Researcher: A phenylalanine on a loop, with glycines nearby, marks this site on cobalamin adenosyltransferase.

The target is: MRATFQKESVSEELALEMLEAAIGKARELGKAFAIAVVDESGVLKSFIRMDGAPLISVQVAIDKAYTAAGYGLPTHRWYELLMEDRPLAMGAHAINRLIVFGGGYPISVGGRIVGGVGVSGGNAEEDMKVAEAALEVLDKSDTSRGDRERAQEHT

The starting helical minibinder is: SEGLTEEELNQRIAQKLYMANQLLSHMIFMLEKETDDEDIKEEAEELKEESNELHDDIVEKSEDGPTADDLEDWKEQLEELLEEIMELRNQ

The predicted pose of the binder on its target:
């Protein structure tokens, strides 16, 4: 019996880079957001409340990141699931910290969920655009890291 | 929940109304995205503007402590907006 196992978690370097990319997009939109990155366990890793971001959006951004990391799905996919499954829709309110509208995304590296990112402060479309900008950093890092990891595993 | 001031309770209710409007904003986005009908896209854009105005009002007034009148007004706007969204979806 194995007493422990290995798992990957978002690095602090990537978590900070994702905040910077999201801030850049937010400035292009001319709006201020709360932006959260959580690790693979849903624990807050990095966070910024941009100057002017609504106080009321802070916890929503964190919960979007938590939901996305915990379930491995973008938070906007929960909207779709609930529209198709009435028993789930009736029970969803009892699920702690569940966010079912856009702006939260899992951070995936090499097919593994290593964290989540969440953005709140605008409307649903704006929140998603800012969160997607953060993920663009992940795509470059994921490709480079994933290639090296796969090569090492076959040796 | 015991010992909450009226201000603390109002703030918690405002949080839920804020989230309800975010859900409606998402529903409007999906209506606009999923249709090729230009008339429906234009109506969805008008609903989006209503949701954005409600968003801004909730954010602004919640910074200073929302009143019971604020909460009631927002509930009414949310109910009206939801009705409009559902009517548009059924066309």

Modeller: Every structure and binding effect here is computed, not measured. Mutations are in the binder, and each design builds on the best so far, the template.

Researcher: What do Q22->N and H26->N do? In helix 1, both touch target F101; Q22 also hydrogen-bonds to target G122, and H26 meets target H76 and Y79.

Modeller: The design ranks better and becomes the template. Both asparagines keep F101, while N22 loses the G122 bond and N26 trades Y79 for a hydrogen bond to the target's G102 backbone. Short amides may fit this loop more closely.

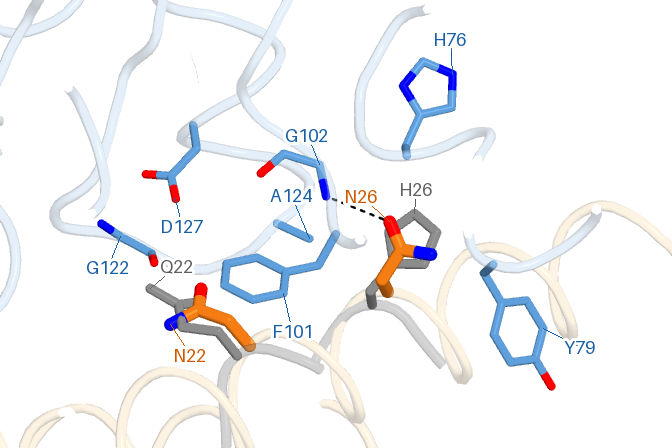
Q22->N and H26->N near target F101 and G102, with old side chains gray, new ones orange and target residues blue. Each close-up shows one of several predicted models, with close polar atoms joined by dashes; the description keeps to bonds found in a majority of the models.

Researcher: And Y18->V with M30->H? Y18 lies against target I56, S57 and V60 and hydrogen-bonds to S120 and G121; M30 touches target Y79 and E80.

Modeller: It scores far below the template, with no reliable placement. Valine probably cannot fill the ring's space, though the histidine may contribute.

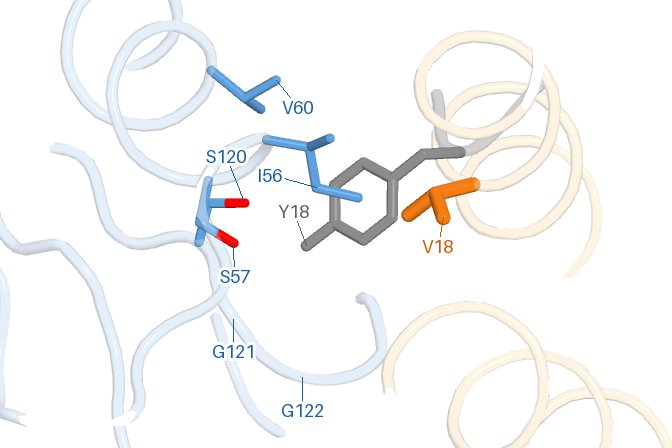
Y18->V beside target I56, V60 and S120.

Researcher: M27 rests on target Y79, and F29 on target E125 and M128. What about M27->Y and F29->N?

Modeller: That ranks far worse, and the binder's position is uncertain. Lost ring packing at 29 or crowding at 27 could be responsible.

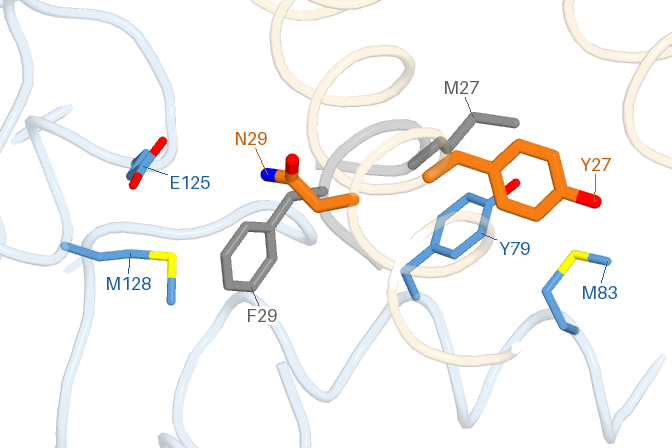
M27->Y and F29->N near target Y79, E125 and M128.

Researcher: What about F29->Y with Q15->L? Q15 touches target I56 and hydrogen-bonds to its backbone.

Modeller: This scores above the template, and both mutations carry forward. Y29 keeps the same partners, and L15 meets I56 without the bond. Leucine plausibly suits that nonpolar neighbour.

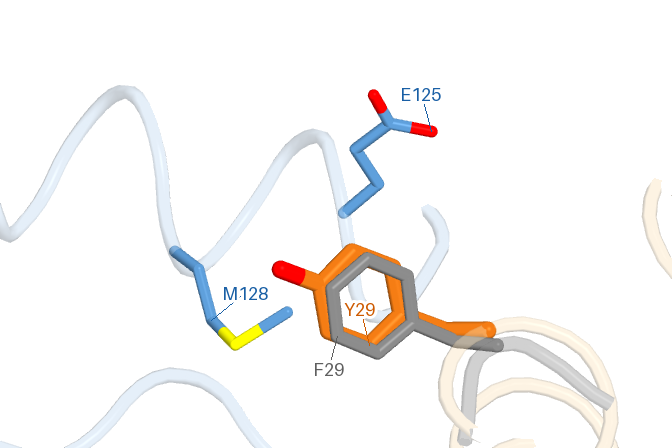
F29->Y against target E125 and M128.

Researcher: How do N26->H and R89->A fare? N26 bonds to target G102, and R89, in helix 3, to target Y79.

Modeller: They rank worse. H26 regains Y79 but lacks the backbone bond, and A89 has no lasting contact. Either missing bond could matter.

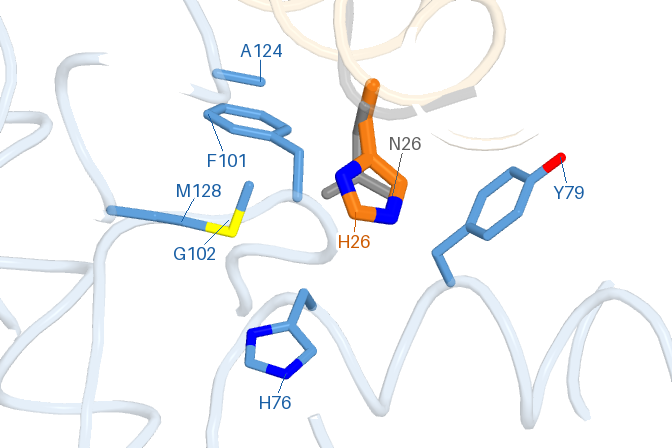
N26->H among target H76, Y79, F101 and G102.

Researcher: Take M30->E and V59->S. M30 touches target E80, and V59, in helix 2, target P54.

Modeller: The ranking is about level, so the template stays. E30 reaches target Y79 but sits near E80's like charge, and S59 still meets P54. Both positions seem tolerant.

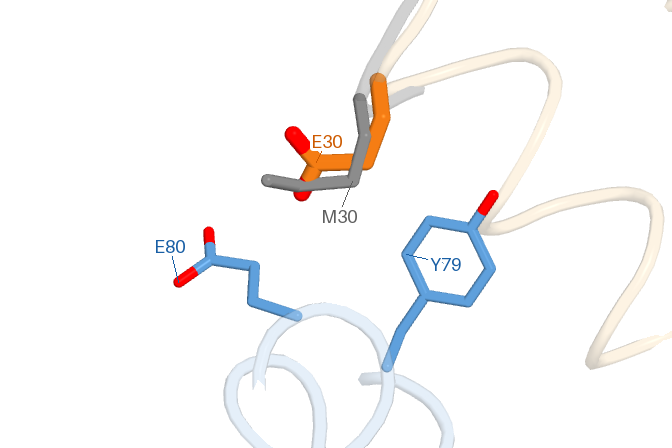
M30->E near target Y79 and E80.

Researcher: And A14->V with E34->D? A14 grazes target I56, while E34 lies near the target's acidic E80.

Modeller: It scores about the same, and neither is kept. V14 still only brushes I56, D34 has no stable partner, and binder L15 loses its I56 contact. Neither new side chain appears to add useful packing.

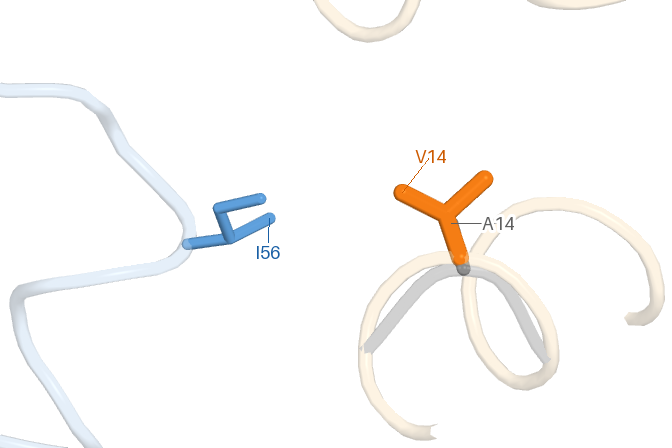
A14->V beside target I56.

Researcher: What about E34->K at that spot, plus M19->K, where methionine touches target F101?

Modeller: The pair ranks better, giving a new template. K34 forms a salt bridge with target E80, and K19 lies against target V60 as well as F101. Turning repulsion into attraction probably helps, as may packing by lysine's long hydrocarbon stem.

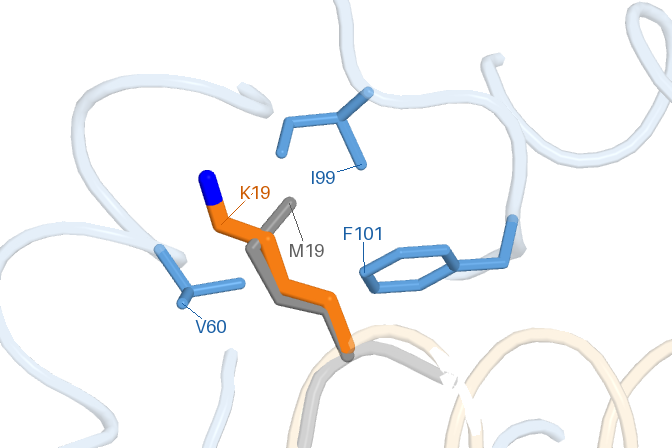
M19->K near target V60, I99 and F101.

Researcher: L15 and Y18 share target I56. What happens with L15->R and Y18->T?

Modeller: The design falls far below the template and has no dependable pose. Adding charge while removing the ring likely spoils this nonpolar patch.

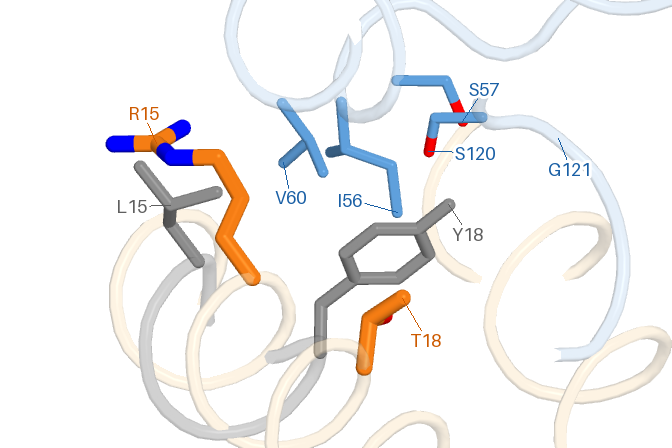
L15->R and Y18->T near target I56, S57 and V60.

Researcher: And L15->G with R89->L? L15 touches target I56, and R89 now rests on target M83.

Modeller: That ranks worse. G15 loses I56, and L89 only skims target Y79. Reduced packing may explain it, along with glycine's tendency to loosen helices.

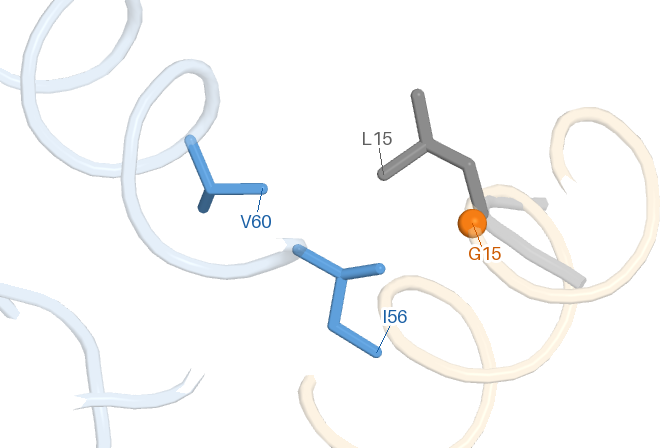
L15->G near target I56 and V60.

Researcher: Consider K19->E and N26->Q. Both residues touch target F101, with K19 also on target V60 and N26 on target H76.

Modeller: Together they score far below the template. E19 loses V60, and binder K34 loses its salt bridge. Q26 still bonds to target G102 but leaves H76 and F101 for Y79 and A124, so that bond alone seems insufficient.

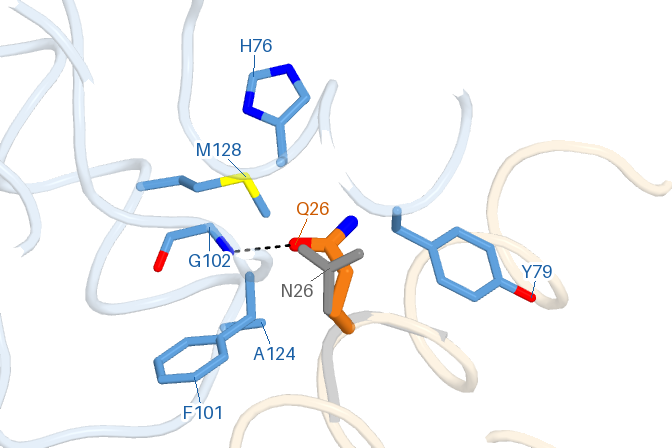
N26->Q among target Y79, F101, G102 and A124.

Researcher: What of N22->F and R89->K, replacing contacts with target F101 and M83 respectively?

Modeller: The design ranks far worse, without a trustworthy pose. A ring may be too bulky at 22, although the lysine's effect cannot be separated.

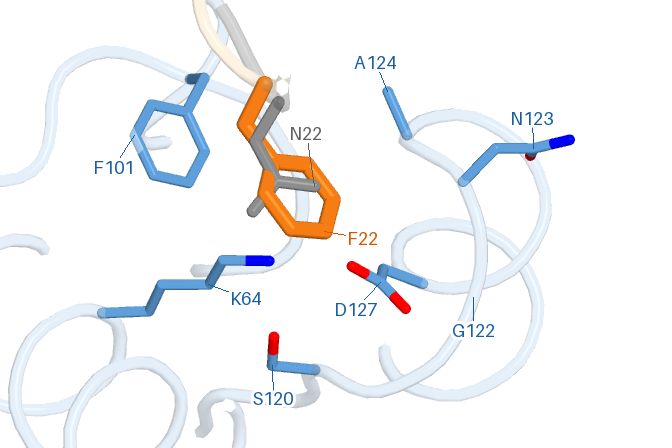
N22->F near target F101, G122 and D127.

Researcher: Y29 touches target E125 and M128, and V59 target P54. How about Y29->F with V59->S?

Modeller: It roughly ties, leaving the template in place. Both keep their partners, suggesting that the hydroxyl at 29 adds little.

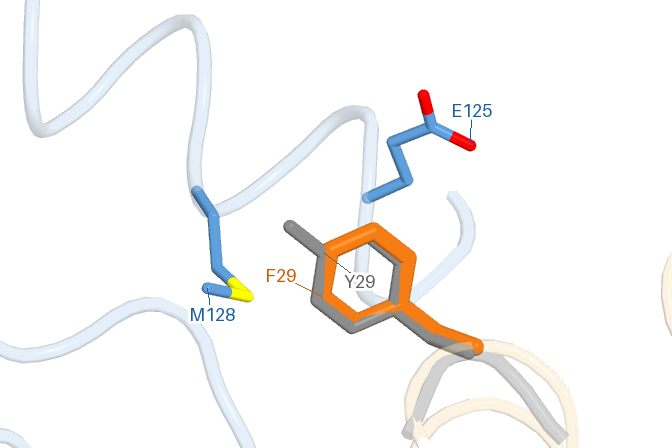
Y29->F against target E125 and M128.

Researcher: And Y18->I with N52->H? Y18 covers target I56, S57 and V60; N52, in helix 2, hydrogen-bonds to target N123.

Modeller: This scores far below the template, with no convincing placement. Hydrophobicity alone may not replace tyrosine's shape and reach, though changing N52 could also hurt.

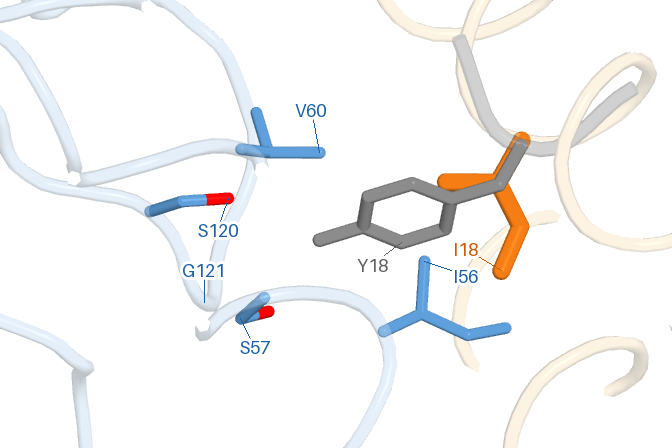
Y18->I beside target I56, V60 and S120.

Researcher: What do A14->E and N22->D do? A14 brushes target I56, and N22 sits against target F101.

Modeller: They rank far worse. E14 packs against I56 and D22 keeps F101, but D22 lies near target D127, and binder Y18 switches its hydrogen bond from target S120 to S57. Repulsion between the aspartates is a plausible cause.

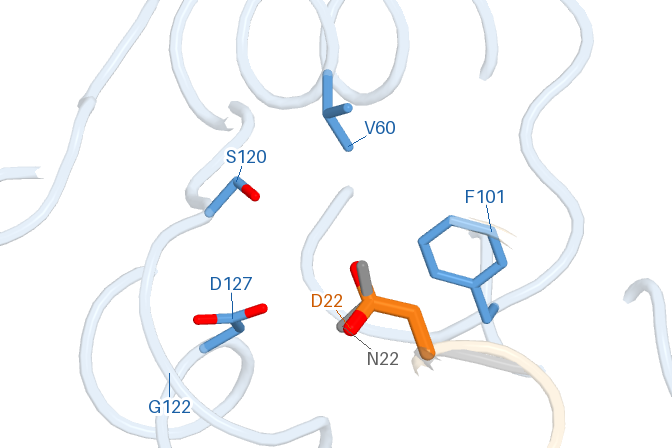
N22->D near target F101 and D127.

Researcher: In helix 2, K48 forms a salt bridge with target E125, while E63 pairs with target R49 and bonds to the L55 backbone. What about K48->L and E63->V?

Modeller: The result scores below the template. L48 touches target N123, and V63 makes no consistent contact. That packing probably cannot repay the lost charge pairs.

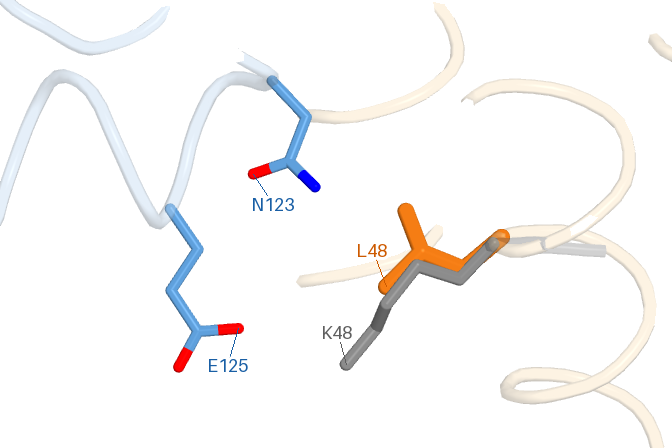
K48->L near target N123 and E125.

Researcher: And K48->E, at that bridge to target E125, with S25->L? S25 hydrogen-bonds to the target's A124 backbone.

Modeller: It ranks far worse. The binder shifts, neither new residue holds a contact, and the bonds to target S120 and G102 disappear. Leucine may crowd the backbone while glutamate repels E125.

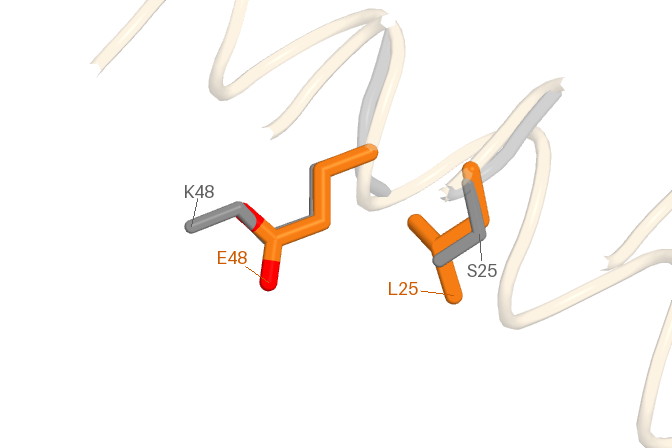
S25->L and K48->E, with the old binder laid onto the new pose.

Researcher: Which design is best overall?

Modeller: The one carrying Q15->L, M19->K, Q22->N, H26->N, F29->Y and E34->K. It ranks far better than the start, with a confidently predicted interface.

Its sequence is: SEGLTEEELNQRIALKLYKANNLLSNMIYMLEKKTDDEDIKEEAEELKEESNELHDDIVEKSEDGPTADDLEDWKEQLEELLEEIMELRNQ

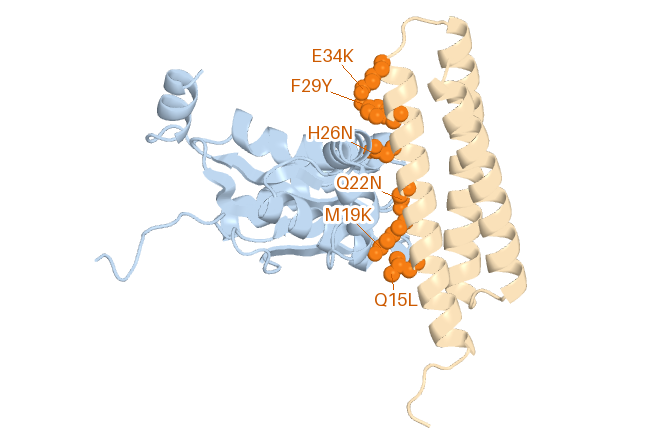
The final complex, with the target pale blue, the binder pale orange and side chains changed from the start as orange spheres.

Researcher: What does this target want from a binder?

Modeller: The mutations come in pairs, so individual preferences are inferred. Helix 1 carries most of the interface. There the predictions favor leucine at 15 and tyrosine at 18 against target I56, lysine at 19 and short neutral amides at 22 and 26 around target F101, a small serine at 25, and an aromatic ring at 29. They also favor binder K34, K48 and E63 opposite target E80, E125 and R49.

Binder positions 14, 30 and 59 look more forgiving. The predictions disfavor designs that shrink 18, put glycine or arginine at 15, add bulk at 22, 25 or 26, or place acids at 19, 22 or 48.